Sequence changes in a minibinder against an HTH arsR-type domain-containing protein

The binder covered a largely helical surface of its target, an HTH arsR-type domain-containing protein, where aromatic and aliphatic side chains lay among charged ones. All structures and effects on binding described here were inferred by computation, and none was measured.

Target sequence: MSSSQVRPLYEVKAGLFKGLSHPIRIRILELLADGEEHTVAELQQDTALEASHLSQHLAVIRRYHLVVSERRASHVYYRIAFPQVATFLQLARELLEQIMQDTAQHEAQFSDLPELRFGSNERGGPSEQSDPGELSGQNSSAKAKP

Starting binder, 70 residues: DEDPEFDYLRFFRRLDEARGDRRERRRIFDEGRRENDAVAEELLRRYGDRYFGLYSRLMNRLMFQLFAQQ

This is the structural model for those sequences.
């Protein structure tokens, strides 16, 4: 199927960013990052969302190809569409943990946040909100925040 | 009651339409960053300690910086 080849690149980028730009959708994707199938009921339990709210977010990440779904009998199962999505989330989490650790350690506050372009310059506008540390595996839910 | 969302489609379309015009693309990017940051801050306020709101805000900003410029 090559029907998607006519879409402008900016539409593809917009979809990816939309799928990844909401905390609930990031959480759903993290729950699916083990590569296993999960039912809607399991995702609802883990997110504590009302069914229609969860369904809204699932529809967004499915539309933009971050997850796939399959109906089997009376259940709908979701799984991450590409393992690269899970890898991206892990790498992004590790990088963000480093950035937050660096900025929190050296600047108590800031007026703006410099662009963080992998080794370019950074004018840290960090806050002392979060301690640097391991954020792999939901650190923010288990650790105090400033 | 609906969560705010940044209009990525309009933003990237405007960047594409300004291809070749470095000053206009910078203006579009700076405006978009400010608007995206405002959305992310509101989501952090709504979801702070739940669903990793702070982490998601920083991830959103990182994605914007890494992928929106290119």
């Amino acid at each position: 199927m090559s029907s998607s080849q006519v879409r402008p690149l900016y539409e593809v980028k917009a979809g990816l960013f939309k799928g990844l730009s909401h905390p609930i959708r990031i959480r759903i994707l993290e729950l699916l990052a083990d590569g296993e199938e999960h039912t809607v009921a399991e995702l609802q339990q883990d997110t504590a969302l009302e069914a229609s709210h969860l369904s809204q977010h699932l529809a967004v990440i499915r539309r933009y190809h971050l997850v796939v779904s399959e109906r089997r009998a009376s259940h709908v199962y979701y799984r991450i569409a590409f393992p690269q999505v899970a890898t991206f989330l892990q790498l992004a989490r590790e990088l963000l943990e480093q950035i937050m650790q660096d900025t929190a350690q050296h600047e108590a506050q800031f007026s703006d946040l410099p662009e963080l372009r992998f080794g370019s310059n950074e004018r840290g506008g960090p806050s002392e909100q979060s301690d640097p540390g391991e954020l792999s595996g939901q650190n923010s839910s288990a650790k105090a925040k400033p | 009651d609906e969560d705010p969302e940044f209009d990525y489609l309009r933003f990237f379309r405007r960047l594409d339409e300004a291809r070749g015009d470095r000053r206009e693309r910078r203006r579009i990017f700076d405006e978009g960053r400010r608007e995206n940051d405002a959305v992310a801050e509101e989501l952090l306020r709504r979801y702070g300690d739940r669903y990793f709101g702070l982490y998601s805000r920083l991830m959103n900003r990182l994605m914007f910086q890494l992928f929106a410029q290119q």

Binder helix 1 lay along the target from Tyr10 to Ser21, and helix 2 met target His22, Pro23 and Ile24. Helix 3 reached target Phe17, Leu20 and Ile26, as well as the stretch from Phe88 to Met100. Each mutant was made from the best design so far, called the parent sequence, and compared with it.

(1) Gln65Ala, in binder helix 3, gave a better predicted binder. The glutamine had formed a hydrogen bond to the backbone of target Leu116, whereas alanine made no lasting contact, and the binder shifted on the target. The lost bond did not explain the gain, but it was apparently dispensable. Ala65 was carried forward.

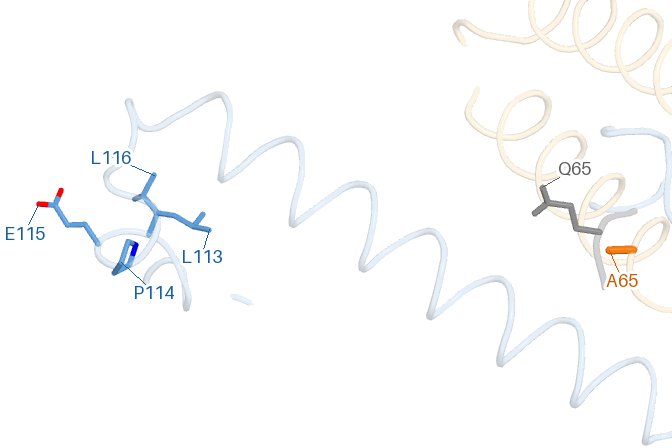
Gln65Ala near target Leu113 to Leu116, with the old side chain in gray, the new one in orange and target residues in blue. Here and below, any dashes link polar atoms that lie close in one sampled model; the description keeps to bonds found in a majority of the models.

(2) The mutant with Phe52Ile and Tyr55Arg scored below the parent sequence. In the binder loop before helix 3, Phe52 had rested against target Pro23 and Arg27, but isoleucine found no steady partner. Binder Arg55 formed a salt bridge with target Glu30, yet gave up the tyrosine's contacts with Ile26, Ala92 and Leu96 and lay near the like charge of target Arg93. Lost packing and repulsion may have outweighed both the bridge and the contacts that the repositioned binder gained elsewhere.

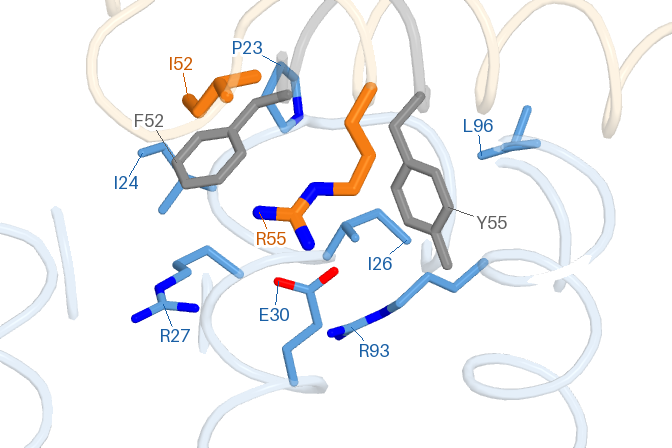
Tyr55Arg and Phe52Ile among target Pro23, Ile26, Arg27, Glu30, Arg93 and Leu96.

(3) With Tyr8Phe and Leu9Phe in helix 1, the binder scored about level with the parent sequence. Binder Phe8 kept the tyrosine's contacts with target Ala14, Phe17, Lys18 and Ser21, suggesting that they did not require the hydroxyl. As the binder moved, its Phe9 stayed on target Glu11 and Ala14 but exchanged Tyr10 for Gly15 and Tyr64. Neither change was kept.

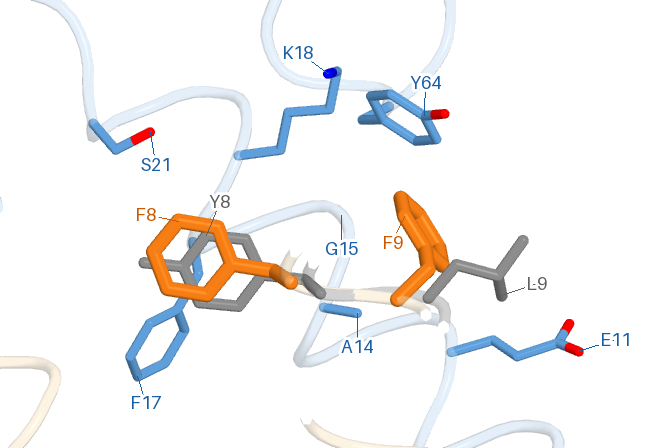
Leu9Phe and Tyr8Phe beside target Glu11, Ala14, Gly15, Phe17, Lys18, Ser21 and Tyr64.

(4) Pairing Tyr8Phe with Arg13Glu produced a poorer predicted binder. The binder sat differently, and this time its Phe8 lost target Lys18. Binder Glu13, also in helix 1, touched target Tyr10 as the arginine had. Since Tyr8Phe had seemed tolerated in mutant 3, the charge reversal was the likelier cause, although it was not tested alone.

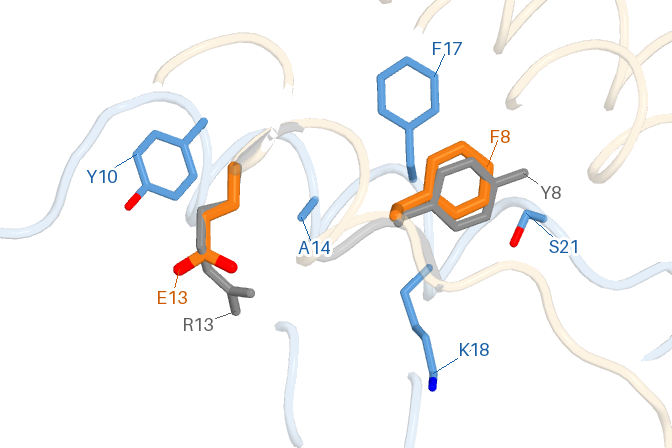
Tyr8Phe and Arg13Glu with target Tyr10, Ala14, Phe17, Lys18 and Ser21, the old binder overlaid on the new pose.

(5) Leu9Lys with Phe64Met was expected to give a much weaker binder. In the parent sequence, Leu9 lay against target Tyr10, Glu11 and Ala14, and Phe64 in helix 3 met target Phe17. The mutant could not be placed reliably, so its contacts were unknown. Burying a charge or removing an aromatic ring could each have been responsible.

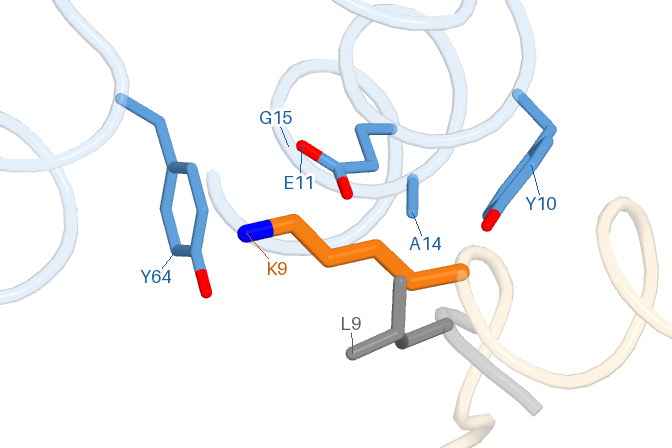
Leu9Lys, modelled in the earlier pose, near target Tyr10, Glu11 and Ala14.

(6) Phe12Asn alone scored far below the parent sequence. The ring had projected from binder helix 1 onto target Tyr10, Ala14 and Phe17, and without it no dependable binding arrangement emerged. Asparagine is small and polar, and probably could not fill this nonpolar site or replace the packing between aromatic rings.

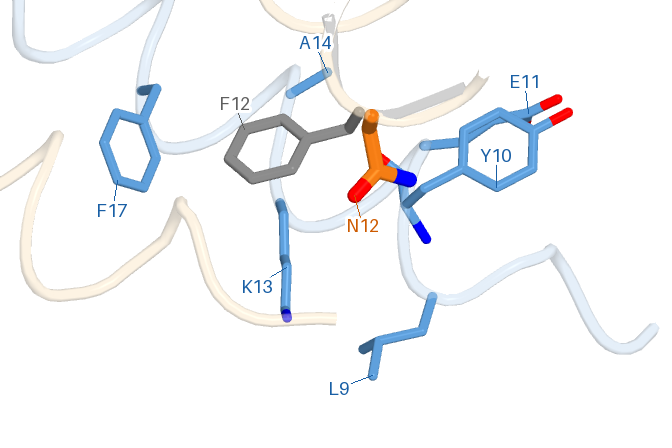
Phe12Asn, modelled in the earlier pose, facing target Tyr10, Lys13, Ala14 and Phe17.

(7) A poorer predicted binder resulted from Asn60Leu and Met63Leu in helix 3. Binder position 60 made no consistent contact with either side chain. Binder Met63 had reached target Leu16, Phe17 and Leu20, whereas leucine retained only Phe17. The shorter, branched side chain may have fitted this surface less well than flexible methionine, though an effect of Asn60Leu could not be excluded.

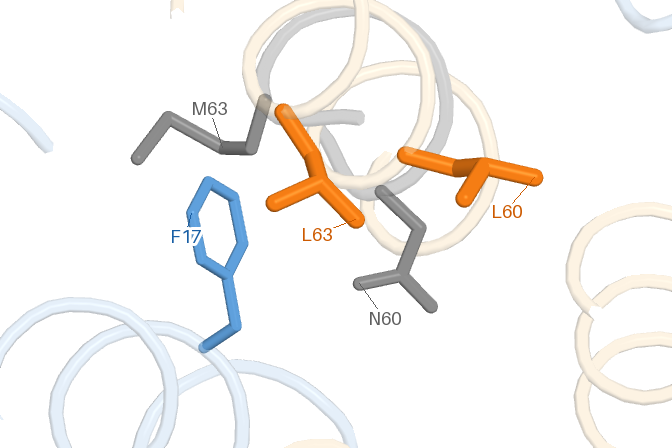
Met63Leu and Asn60Leu with target Phe17, the old binder overlaid on the new pose.

(8) Met59Tyr and Phe64Tyr, both in helix 3, together scored below the parent sequence. Binder Tyr59 kept the methionine's contact with target Phe88 and added Ile26, Leu89, Ala92 and Leu96, and the shifted binder also reached target Thr47, Ala48 and His53. However, binder Tyr55 lost target Ile26, and position 64 came away from target Phe17. The bulky ring at 59 may have displaced useful packing, or the hydroxyl at 64 may have suited its nonpolar neighbor poorly.

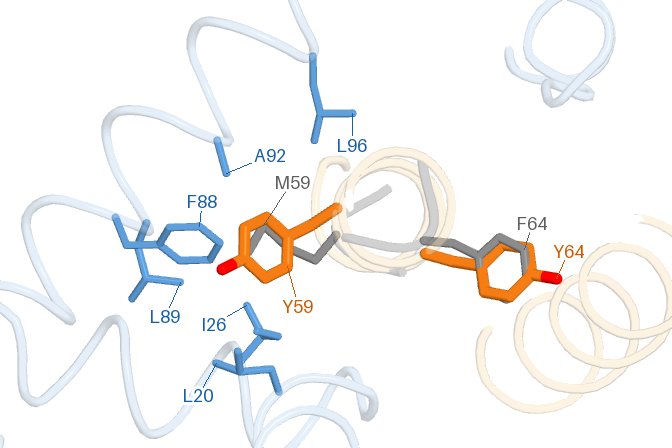
Met59Tyr and Phe64Tyr with target Ile26, Phe88, Leu89, Ala92 and Leu96, the old binder overlaid on the new pose.

(9) The Tyr47Met mutant was a far poorer predicted binder. The tyrosine, in binder helix 2, had covered target His22, Pro23 and Ile24, where a loop leads into a helix. With methionine, the binder's position became uncertain. Flat aromatic rings pack well against proline and histidine, and a flexible chain presumably offered no equivalent surface.

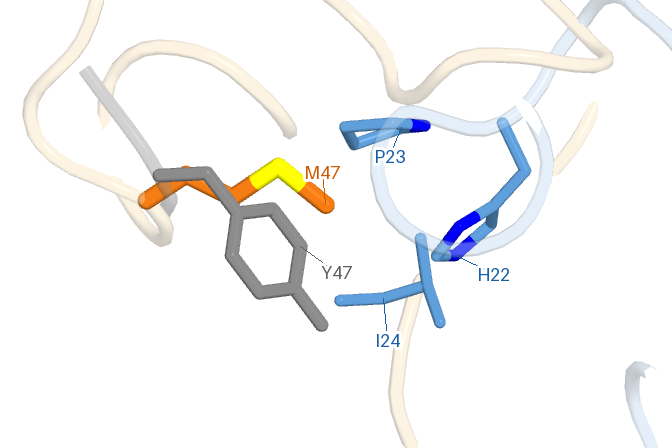
Tyr47Met, modelled in the earlier pose, beside target His22, Pro23 and Ile24.

(10) A weaker binder was expected from Asp3Ser combined with Asn60His. In the binder's N-terminal loop, serine preserved the aspartate's hydrogen bond and packing with target His22. Binder His60 touched target Ser21, where the asparagine had lacked a steady partner, and the binder moved. These contacts did not account for the decline.

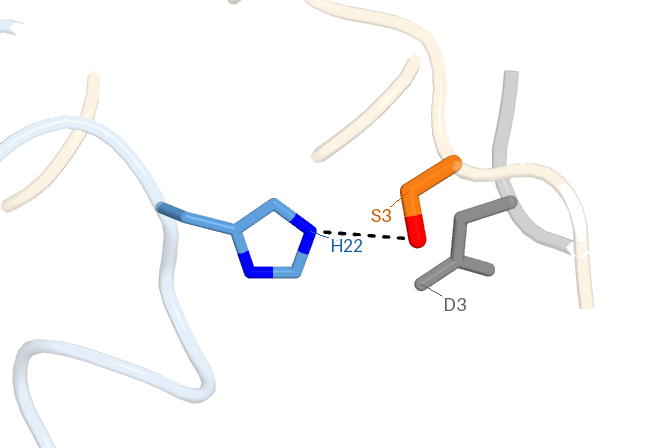
Asp3Ser next to target His22.

(11) The mutant carrying Phe12His and Phe64His scored far below the parent sequence. Both binder phenylalanines had met target Phe17, and Phe12 also lay on target Tyr10 and Ala14. No trustworthy model of the mutant complex was obtained. Histidine is aromatic but smaller and more polar, so a ring alone seemed insufficient at one or both positions.

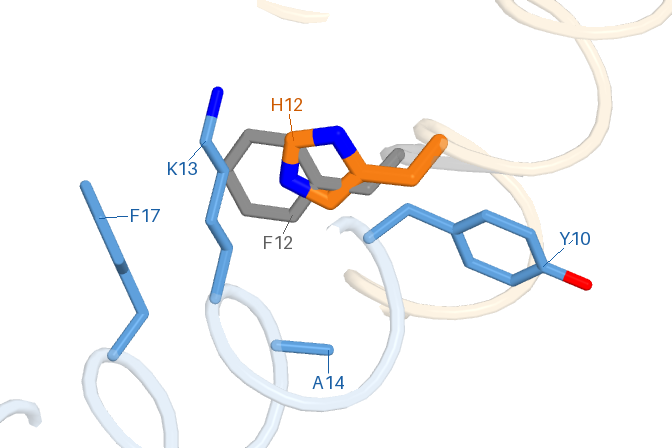
Phe12His, modelled in the earlier pose, facing target Tyr10, Lys13, Ala14 and Phe17.

(12) Phe52Ser with Tyr55Phe made a far better predicted binder. Binder position 52 exchanged its packing against target Pro23 and Arg27 for a hydrogen bond to Glu30. The binder settled differently, and its Tyr51 now covered target Pro23, Ile24 and Arg27. Binder Phe55 kept target Ile26, Ala92 and Leu96, left Glu30, and gained Leu89 and Arg93. The pair plausibly gave the target glutamate a small polar partner while seating a fully nonpolar ring among aliphatic groups. Their contributions were not separated, and both were carried forward.

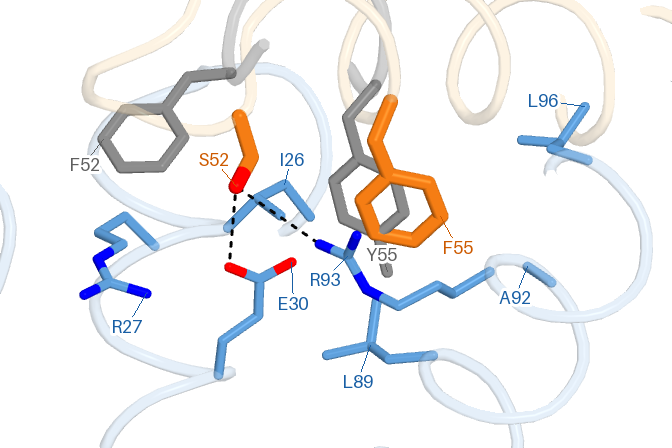
Tyr55Phe and Phe52Ser among target Ile26, Arg27, Glu30, Leu89, Ala92, Arg93 and Leu96.

(13) Ala65Gln, which reversed the first change, left predicted binding essentially unchanged. Neither side chain held a contact with the target, so the glutamine's original hydrogen bond did not return. The earlier advantage of alanine may therefore have depended on how the binder sat. The parent sequence retained Ala65.

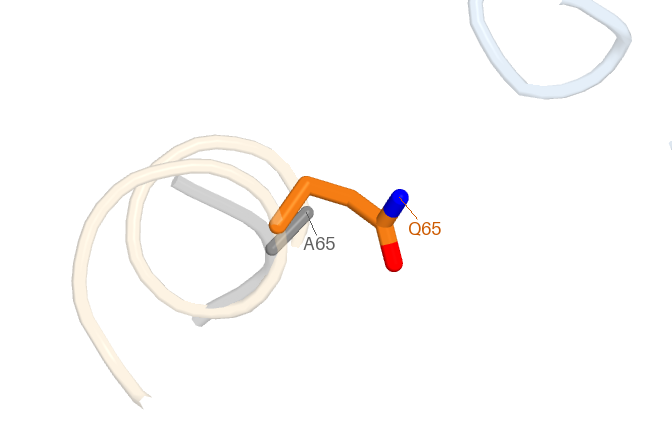
Ala65Gln, the old binder overlaid on the new pose, with no target residue close enough to be drawn.

(14) With Tyr47Phe and Leu54Phe, the mutant was expected to be a much weaker binder. Binder Phe47 still covered target His22, Pro23 and Ile24. In helix 3, Leu54 had only grazed target Met100, and phenylalanine there made no persistent contact. Such small differences did not explain so large a loss, which could have come from the missing hydroxyl, the added bulk or both.

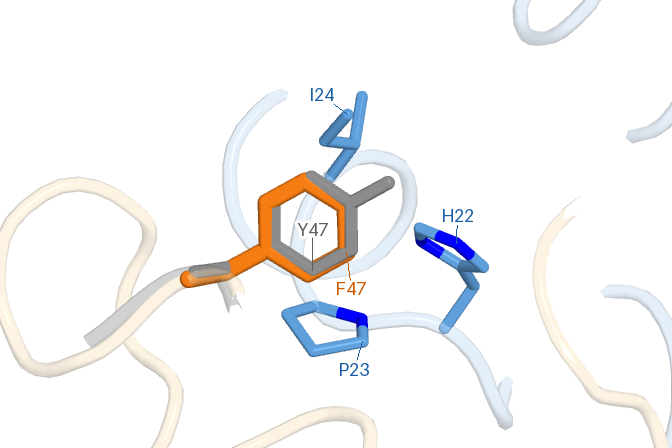
Tyr47Phe with target His22, Pro23 and Ile24, the old binder overlaid on the new pose.

(15) Met59Leu and Arg61Met, in helix 3, together scored above the parent sequence. Binder Met59 had touched target Phe88, Leu89 and Ala92, whereas leucine touched only Phe88, and position 61 had no steady partner before or after. The contacts thus offered no explanation, although leucine, being less flexible, may have cost less to hold in place. Both changes entered the parent sequence.

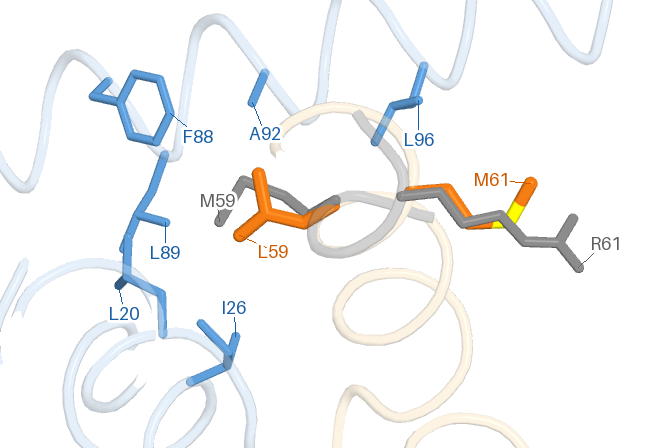
Met59Leu and Arg61Met with target Leu20, Ile26, Phe88, Leu89, Ala92 and Leu96.

(16) Phe12Asn combined with Leu62Phe yielded a far poorer predicted binder. Binder Asn12 kept target Tyr10 but lost Lys13, Ala14 and Phe17. The binder shifted and helix 1 loosened elsewhere, its Tyr8 leaving target Lys18 and Ser21 and its Asp16 leaving target Tyr10. In helix 3, position 62 kept target Leu95 but lost Leu96. Given mutant 6, Phe12Asn was probably sufficient to cause the decline.

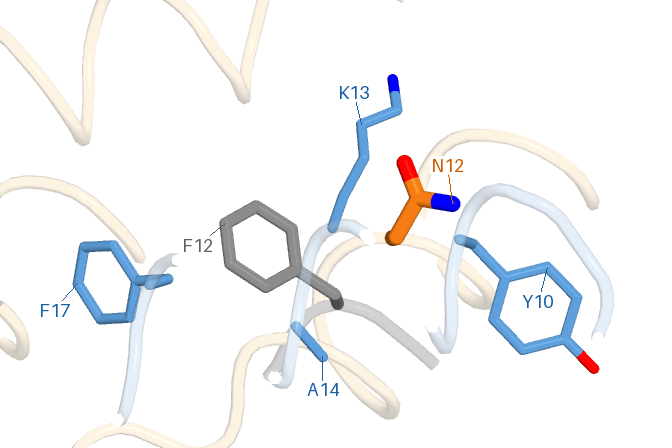
Phe12Asn beside target Tyr10, Lys13, Ala14 and Phe17.

The best design overall was mutant 15, which carried Phe52Ser, Tyr55Phe, Met59Leu, Arg61Met and Gln65Ala. It was a far better predicted binder than the starting design, and its interface was modelled with confidence.

Final binder: DEDPEFDYLRFFRRLDEARGDRRERRRIFDEGRRENDAVAEELLRRYGDRYSGLFSRLLNMLMFALFAQQ

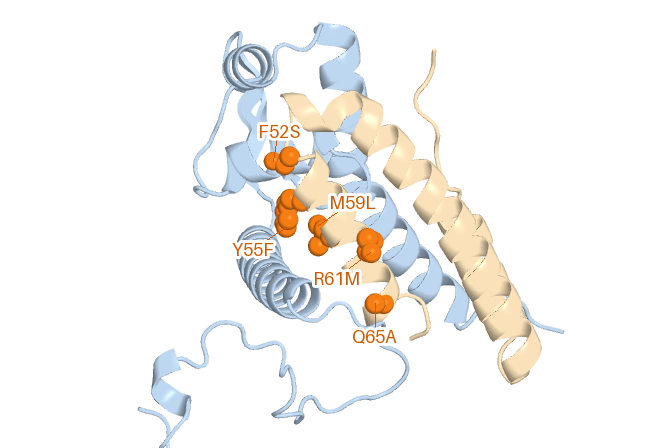
The whole final complex, with the target in pale blue, the binder in pale orange and side chains that differ from the start as orange spheres.

Overall, the predictions favored a largely hydrophobic interface with aromatic anchors. Single changes gave the clearest support to binder Phe12, against target Tyr10, Ala14 and Phe17, and to binder Tyr47, over target His22, Pro23 and Ile24. Near Phe12, the best design placed an aromatic ring at binder position 8, a nonpolar side chain at 9, methionine at 63 and phenylalanine at 64 and 67. On the evidence of paired changes, the predictions also preferred a small hydrogen-bonding residue at 52 facing target Glu30, with binder Tyr51 packing alongside, phenylalanine at 55 between target Ile26 and Leu96, and leucine at 59 against target Phe88, accompanied by methionine at 61.

The predictions disfavored polar side chains at binder position 12 and both mutants that replaced Tyr47. Less certainly, because other changes came with them, they argued against positive charge at 9 or 55, negative charge at 13, leucine at 63, tyrosine at 59 and replacement of Asn60 or Phe64. An added salt bridge or broader contact did not by itself ensure stronger predicted binding.